# Side-chain replacements in a nanobody against ribosomal protein bL21

The target is large ribosomal subunit protein bL21 from Enterococcus faecalis.

Target sequence: MYAIIKTGGKQVKVEVGQAIYVEKLNVEAGEKVVFDEVILVGGESTKVGAPTVAGATVEGTVEKHGKQKKVVTFQYKPKKHSHRKQGHRQPYTKVMIEAINA

Starting nanobody, numbered sequentially along the chain: EVQLLESGGGEVQPGGSLRLSCAASGFLSDLDILSWYRQAPGKQREWVSTIRRSGSIEYAESVKGRFTISRDNAKNTLYLQMSSLRAEDTAVYYCAAFKYLDGDSDYSRSVGILYWGQGTLVTVKP

Predicted complex (target, then binder):
Amino acid sequence: MYAIIKTGGKQVKVEVGQAIYVEKLNVEAGEKVVFDEVILVGGESTKVGAPTVAGATVEGTVEKHGKQKKVVTFQYKPKKHSHRKQGHRQPYTKVMIEAINA
Amino acid sequence: EVQLLESGGGEVQPGGSLRLSCAASGFLSDLDILSWYRQAPGKQREWVSTIRRSGSIEYAESVKGRFTISRDNAKNTLYLQMSSLRAEDTAVYYCAAFKYLDGDSDYSRSVGILYWGQGTLVTVKP
């Protein structure tokens, strides 16, 4: 059984026992979080959301927070001192999927 | 932070009625989504009904027309009125409350904290 959730503007496929990476959440590592925007629950039979599957939730435990590897960006700015350079690393939260409630 | 306690379970004959209550330690008006779930022996927990802060109500198809969810914010209590009970309604019923994480971004709107009660047993005799 799997689910497709929408979080951070992105659709993410999840299964129990797998980890996912989402936009950073303001929750301490070890804490439980729940995703309520479930657009599909699949497996032997499928529930499709309109727009979400009613009553479906995905539970996870925050494993850690971090930043993605550096992404090179080019930003042309004629003013030298106001220039912002690349090197932005997107914050993320790693979440271990514990349960799919449907 | 929020504690939920269900009550009102028991044995009932087919076609009978029960009202379940869920008392909260915090203000129900501060919670975004209130729900009932149930779990029959050997089965997965399944959703029964939801009432949102907006007043919007939804029911699982299997209980629609037989169950009524309601809330009383003054008494800090969530209810489930069950009628026309059937053997397949036998389960432990759980109260659940969901609160979205606070945040400035749209990303916080889909993530929250889910609180569970300990459950109350409903048995519909064959």
């Amino acid at each position: 059984m799997y689910a497709i959730i929408k979080t951070g503007g992105k659709q993410v496929k999840v299964e129990v026992g797998q980890a996912i990476y989402v936009e950073k959440l303001n929750v301490e590592a070890g804490e439980k979080v729940v995703f309520d925007e479930v657009i599909l629950v699949g497996g032997e039979s499928t529930k499709v959301g309109a727009p979400t599957v009613a009553g479906a939730t995905v539970e996870g435990t925050v494993e850690k927070h971090g930043k993605q590897k550096k992404v090179v960006t080019f930003q042309y700015k004629p003013k030298k001192h106001s220039h912002r350079k690349q090197g932005h690393r997107q914050p993320y939260t790693k979440v271990m999927i514990e349960a799919i409630n449907a | 932070e929020v504690q939920l306690l269900e009550s009102g379970g028991g044995e009932v004959q087919p076609g009978g009625s029960l009202r379940l209550s869920c008392a909260a330690s915090g203000f129900l008006s501060d919670l975004d989504i209130l729900s009932w779930y149930r779990q029959a022996p050997g089965k997965q927990r399944e959703w029964v009904s939801t009432i949102r802060r907006s007043g919007s109500i939804e029911y699982a198809e299997s209980v629609k027309g037989r169950f009524t969810i309601s809330r009383d914010n003054a008494k800090n209590t969530l209810y489930l009125q069950m009628s026309s009970l059937r053997a397949e309604d036998t389960a432990v019923y759980y109260c659940a409350a969901f609160k979205y994480l606070d945040g400035d971004s749209d990303y916080s709107r889909s993530v929250g904290i889910l609180y569970w009660g300990q459950g109350t047993l409903v048995t519909v005799k064959p």

Every structure here is predicted, and every verdict on binding is computed from those structures rather than measured.

Step 1. Changing tyrosine 100 to asparagine, in the binder's CDR3 loop, is predicted to destabilize the complex, though with some doubt. In the starting design, Tyr100 lies against target Asp36 and forms a hydrogen bond with it. The variant has no reliably modelled binding position, so its contacts are unknown. Asparagine can also form hydrogen bonds, but it may be too short to stand in for the aromatic ring and its hydroxyl. The starting design remains the template, the best design so far, on which the next replacement is made.

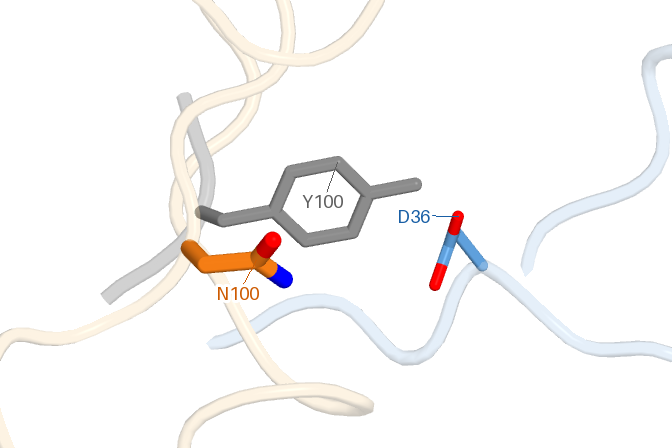
Binder tyrosine 100 to asparagine beside target Asp36, with the old side chain in gray, the new one in orange and the target in blue. In every panel, a dashed line is a polar contact in that particular model; the text follows the consensus of the predictions, so the two can differ.

Step 2. The replacement of arginine 109 by proline, also in CDR3, is predicted to destabilize the complex. Binder Arg109 only grazes target Asp36, so lost contact hardly explains the result, yet the variant cannot be placed on the target with any certainty. Proline restricts the backbone and lacks an amide hydrogen, and it may distort the adjoining stretch, where binder Ser110 and Gly112 pair with the target's main chain. The template keeps Arg109.

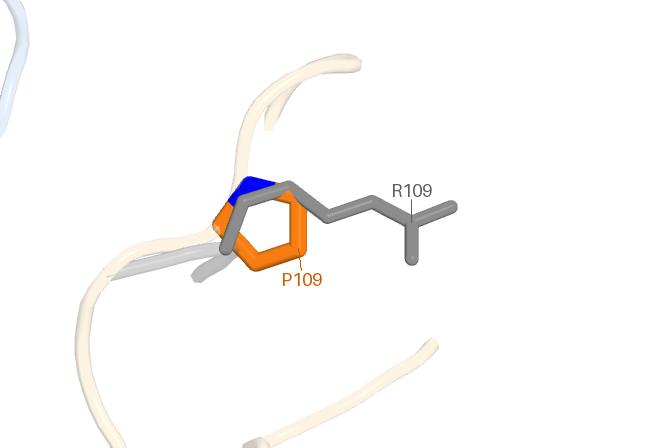
Binder arginine 109 to proline, with no target residue near enough to be drawn.

Step 3. Two CDR3 replacements, glycine 112 to aspartate and leucine 114 to alanine, are together predicted to destabilize the complex severely. In the template, both residues meet Val34 on a target strand: Gly112 through a hydrogen bond between backbones, and Leu114 through nonpolar packing. No dependable arrangement emerges for the variant. Aspartate may crowd the closely paired backbones and bring charge into a tight space, while alanine offers much less surface for packing. Their separate effects are unknown, and neither is kept.

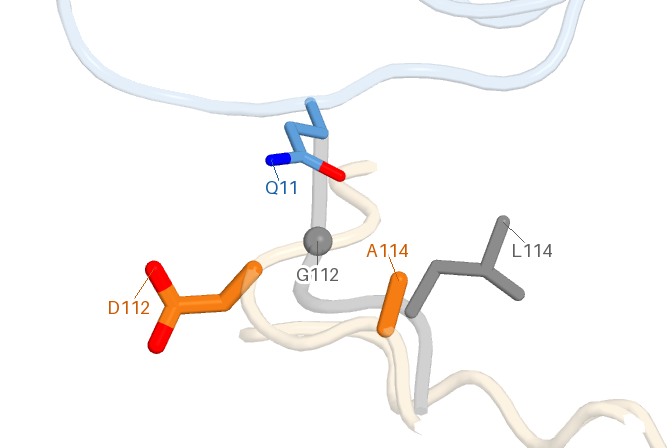
Binder glycine 112 to aspartate and leucine 114 to alanine, with the old binder laid onto the new pose and target Gln11 drawn.

Step 4. Changing valine 111 to asparagine in CDR3 is predicted to destabilize the complex. Binder Val111 sits against a hydrophobic patch formed by target Leu25, Val33 and Phe35. With asparagine there, the binder's position becomes uncertain. The two side chains are similar in size, so polarity is the likely problem: an amide would give up its contact with water and find no hydrogen-bond partner among these nonpolar side chains. Val111 stays.

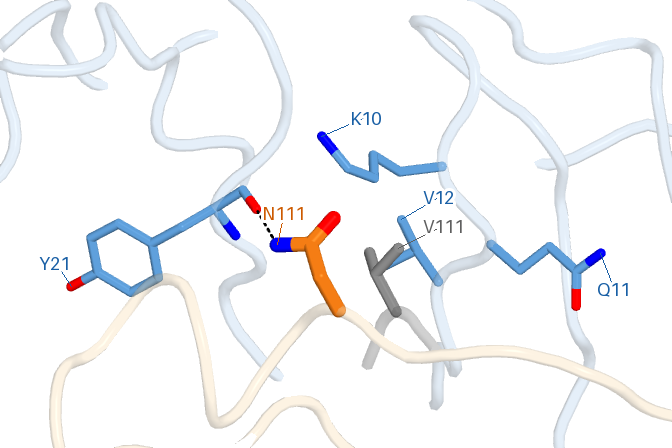
Binder valine 111 to asparagine, with the old binder laid onto the new pose and target Lys10, Gln11, Val12 and Tyr21 drawn.

Step 5. This step combines tyrosine 107 to asparagine with glycine 112 to valine, both in CDR3, and is predicted to destabilize the complex. The template's Tyr107 rests on target Gly8, Gly9 and Glu23, and its Gly112 bonds to the backbone of target Val34. The variant's model is too uncertain to show what replaces these contacts. Either replacement could be responsible, although both steps that give position 112 a side chain fare poorly, which suggests little room there. The template is unchanged.

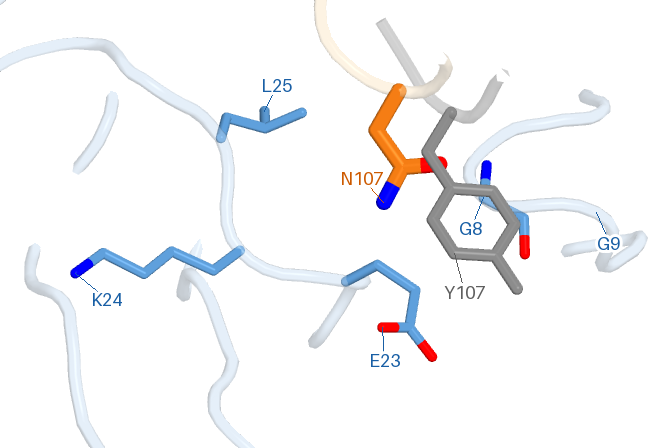
Binder tyrosine 107 to asparagine, with target Gly8, Gly9, Glu23, Lys24 and Leu25.

Step 6. Changing serine 110 to glycine in CDR3 is predicted to stabilize the complex greatly. Binder Ser110 forms hydrogen bonds with target Thr7 and the backbone of target Lys6, and its own backbone pairs with that of target Asp36. Glycine keeps only the Asp36 bond. Farther along the binder, however, Leu114 now reaches target Glu59, and Trp116 forms a hydrogen bond with that glutamate and leans on target Asn101. A smaller, more flexible residue may let the loop settle in a way that outweighs the lost bonds. The Gly110 variant becomes the template.

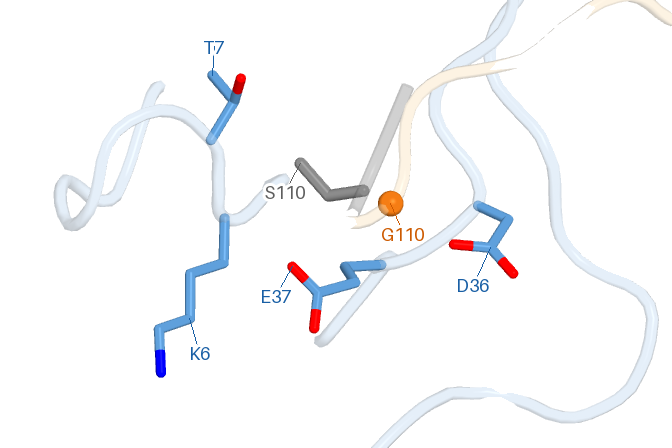
Binder serine 110 to glycine, with target Lys6, Thr7, Asp36 and Glu37.

Step 7. Next comes tyrosine 107 to threonine in CDR3, which is predicted to stabilize the complex slightly. In the template, Tyr107 touches target Gly8 and Glu23, whereas threonine touches only Glu23. The ring thus appears dispensable, though the contacts do not explain the gain. Threonine's compact, branched side chain may simply suit the shape of the loop. Thr107 is carried forward alongside Gly110.

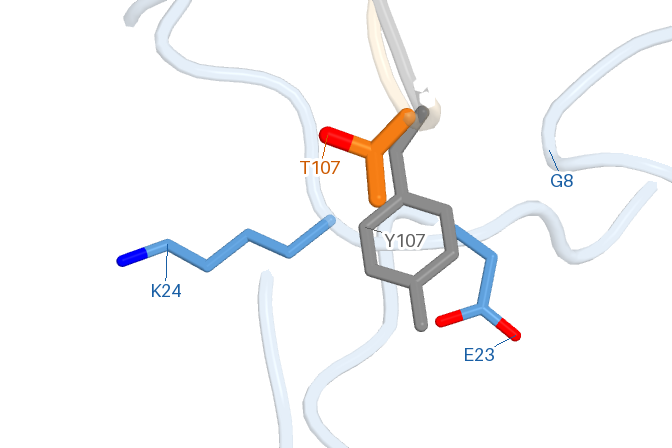
Binder tyrosine 107 to threonine, with target Gly8, Glu23 and Lys24.

Step 8. Changing leucine 114 to glutamine, near the end of CDR3, leaves the predicted stability about the same. Binder Leu114 contacts target Val34 and Glu59. Glutamine holds on to Val34 alone, and binder Val111 also loses touch with target Val33. The methylene groups of glutamine may supply enough of leucine's packing to make the exchange tolerable. With no advantage to carry forward, the template keeps Leu114.

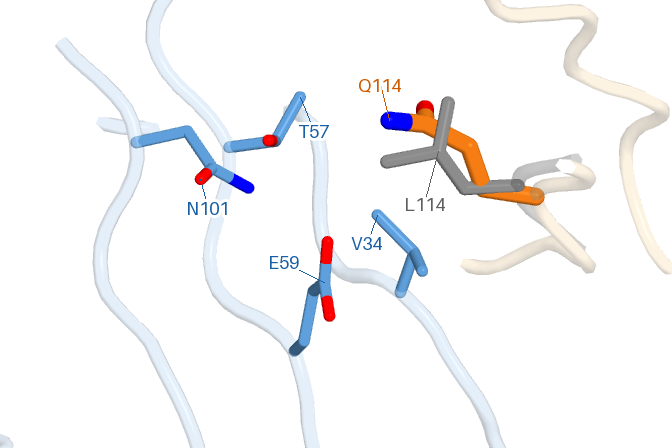
Binder leucine 114 to glutamine, with target Val34, Thr57, Glu59 and Asn101.

Step 9. The replacement of glycine 110 by serine in CDR3 is predicted to neither stabilize nor destabilize the complex appreciably. Serine keeps the backbone bond to target Asp36, restores the hydrogen bond to target Thr7, and fits against Thr7 and Glu37. Elsewhere, binder Tyr37, Arg45 and Leu101 gain contacts with target Gly55, Asn101 and Leu25, respectively, while binder Thr107, Val111 and Leu114 lose theirs with target Glu23, Leu25 and Glu59. These gains and losses may cancel. Glycine's large advantage in step 6 arises with Tyr107 present, so the preference at 110 appears to depend on position 107. The template retains Gly110.

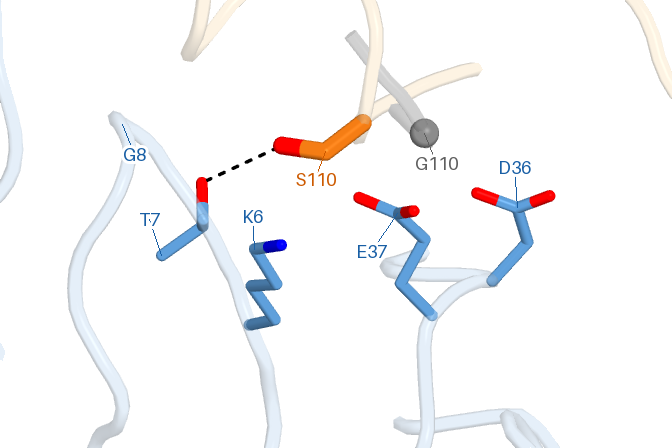
Binder glycine 110 to serine, with target Lys6, Thr7, Gly8, Asp36 and Glu37.

Step 10. In CDR1, changing leucine 28 to isoleucine has essentially no effect on predicted stability. Neither side chain makes lasting contact with the target. An exchange between similar hydrophobic residues outside the contact surface presumably gives the interface little to respond to, and Leu28 stays in the template.

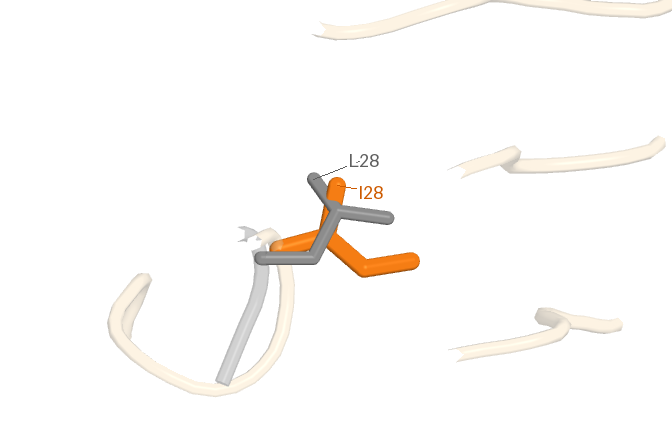
Binder leucine 28 to isoleucine, with no target residue near enough to be drawn.

Step 11. When tyrosine 100 to leucine is paired with arginine 109 to proline, both in CDR3, the combination is predicted to destabilize the complex severely. The template's Tyr100 still covers target Asp36 and bonds to it, and its Arg109 now forms a salt bridge with target Glu37. The variant finds no trustworthy placement. Leucine has no hydroxyl and proline no positive charge, so both polar links to this acidic target loop are presumably lost, perhaps with added backbone strain. The damage cannot be divided between them, and both are discarded.

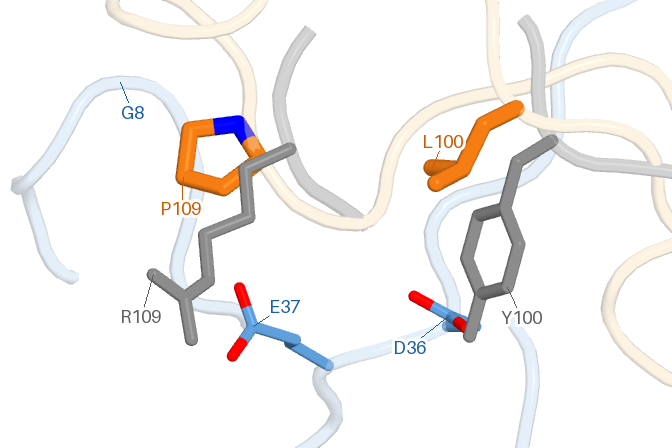
Binder tyrosine 100 to leucine and arginine 109 to proline, with target Gly8, Asp36 and Glu37.

Step 12. Changing threonine 107 to tyrosine together with arginine 109 to proline in CDR3 is predicted to destabilize the complex. Binder position 107 touches target Glu23 either way, but the salt bridge to target Glu37 gives way to a glancing contact from Pro109. Binder Val111 also loses target Val33. New hydrogen bonds, between the backbones of binder Trp47 and target Ala102 and between binder Asp104 and target Asn26, apparently fail to compensate. Since step 7 shows only a slight difference between tyrosine and threonine, and proline alone is unfavorable in step 2, proline is the likelier main cause. Neither replacement is kept.

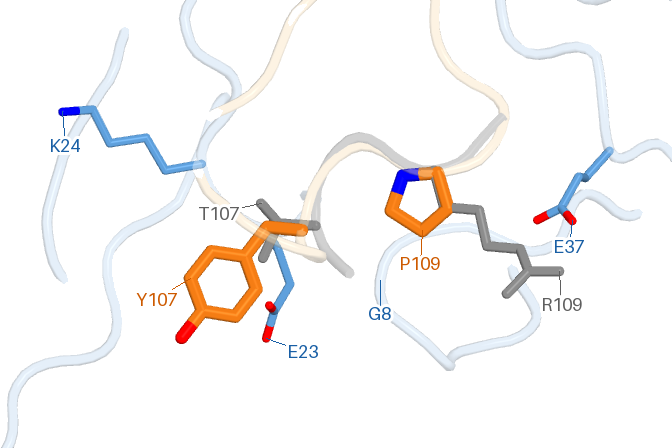
Binder threonine 107 to tyrosine and arginine 109 to proline, with target Gly8, Glu23, Lys24 and Glu37.

Step 13. This step joins glycine 110 to serine with isoleucine 113 to lysine, both in CDR3, and is predicted to stabilize the complex. Binder Ile113 has no consistent partner, whereas lysine forms a salt bridge with target Glu31 and a hydrogen bond to the backbone of target Lys32. Ser110 keeps the backbone bond to target Asp36 and adds packing and a hydrogen bond with target Thr7. The binder shifts, bringing its Leu101 onto target Leu25, while its Thr107 leaves target Glu23 and its Leu114 and Trp116 leave target Glu59. Serine alone is neutral on the same template in step 9, so the gain probably comes from lysine's new polar contacts, at least with Ser110 present. Both replacements enter the template.

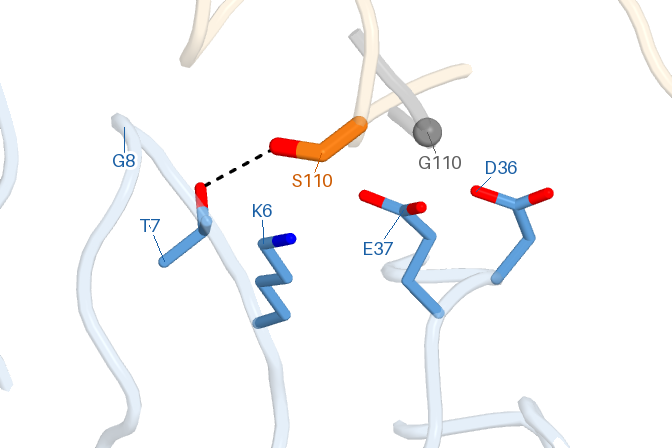
Binder glycine 110 to serine, shown among target Lys6, Thr7, Gly8, Asp36 and Glu37.

Step 14. Changing valine 111 to tyrosine in CDR3 is predicted to destabilize the complex greatly. Tyrosine keeps valine's contacts with target Leu25, Val33 and Phe35, reaches target Val27, and bonds to the backbone of target Asn26. The binder moves, and its Trp47, Ser110 and Leu114 gain contacts with target Ala102, Lys6 and Glu59, respectively. Binder Leu101, however, loses both target Leu25 and Val27. The bulky ring may displace that leucine and spoil the fit over the hydrophobic patch, a cost the added contacts do not seem to repay. The template keeps Val111.

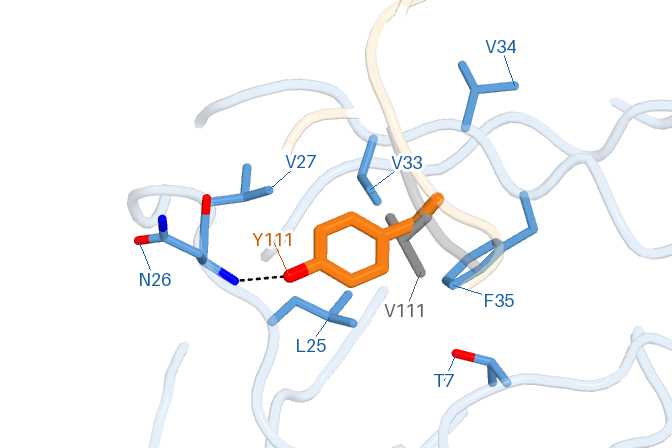
Binder valine 111 to tyrosine, with target Leu25, Asn26, Val27, Val33 and Phe35 among the residues drawn.

The best design overall comes from step 13, and its complex is predicted to be far more stable than the starting one. It carries tyrosine 107 to threonine and isoleucine 113 to lysine, with position 110 back at its original serine.

Final sequence: EVQLLESGGGEVQPGGSLRLSCAASGFLSDLDILSWYRQAPGKQREWVSTIRRSGSIEYAESVKGRFTISRDNAKNTLYLQMSSLRAEDTAVYYCAAFKYLDGDSDTSRSVGKLYWGQGTLVTVKP

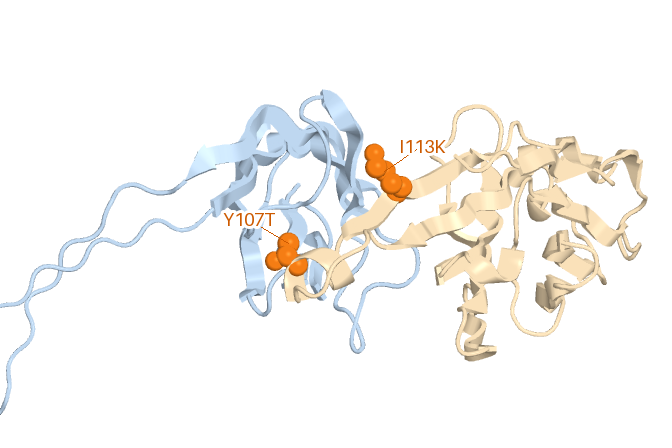
The whole final complex, with the target in pale blue, the binder in pale orange and the side chains that differ from the start as orange spheres.

Against this target, the predictions favor a CDR3 that pairs with the target's main chain, through binder position 110 at target Asp36 and binder Gly112 at target Val34. Between them, they favor a compact nonpolar side chain, Val111, on target Leu25, Val33 and Phe35. Binder Leu101 covers target Leu25 and Val27, while binder Phe98 and Leu114 cover target Val34, with glutamine tolerated at 114. Framework Tyr37 and Trp47 add contacts around target Gly55, though no step tests them.

Around this core, the predictions favor partners for the target's acidic residues: Tyr100 for target Asp36 and Lys113 for target Glu31. Arginine is preferred to proline at binder position 109, although its salt bridge is absent from the final model. Binder Thr107, which ends up against target Val22 and Leu25, has a slight edge over tyrosine, and with it either serine or glycine serves at 110. The binder replacements to avoid are proline at 109, a polar or bulky residue at 111 and, less certainly, loss of the tyrosine at 100 or any side chain at 112.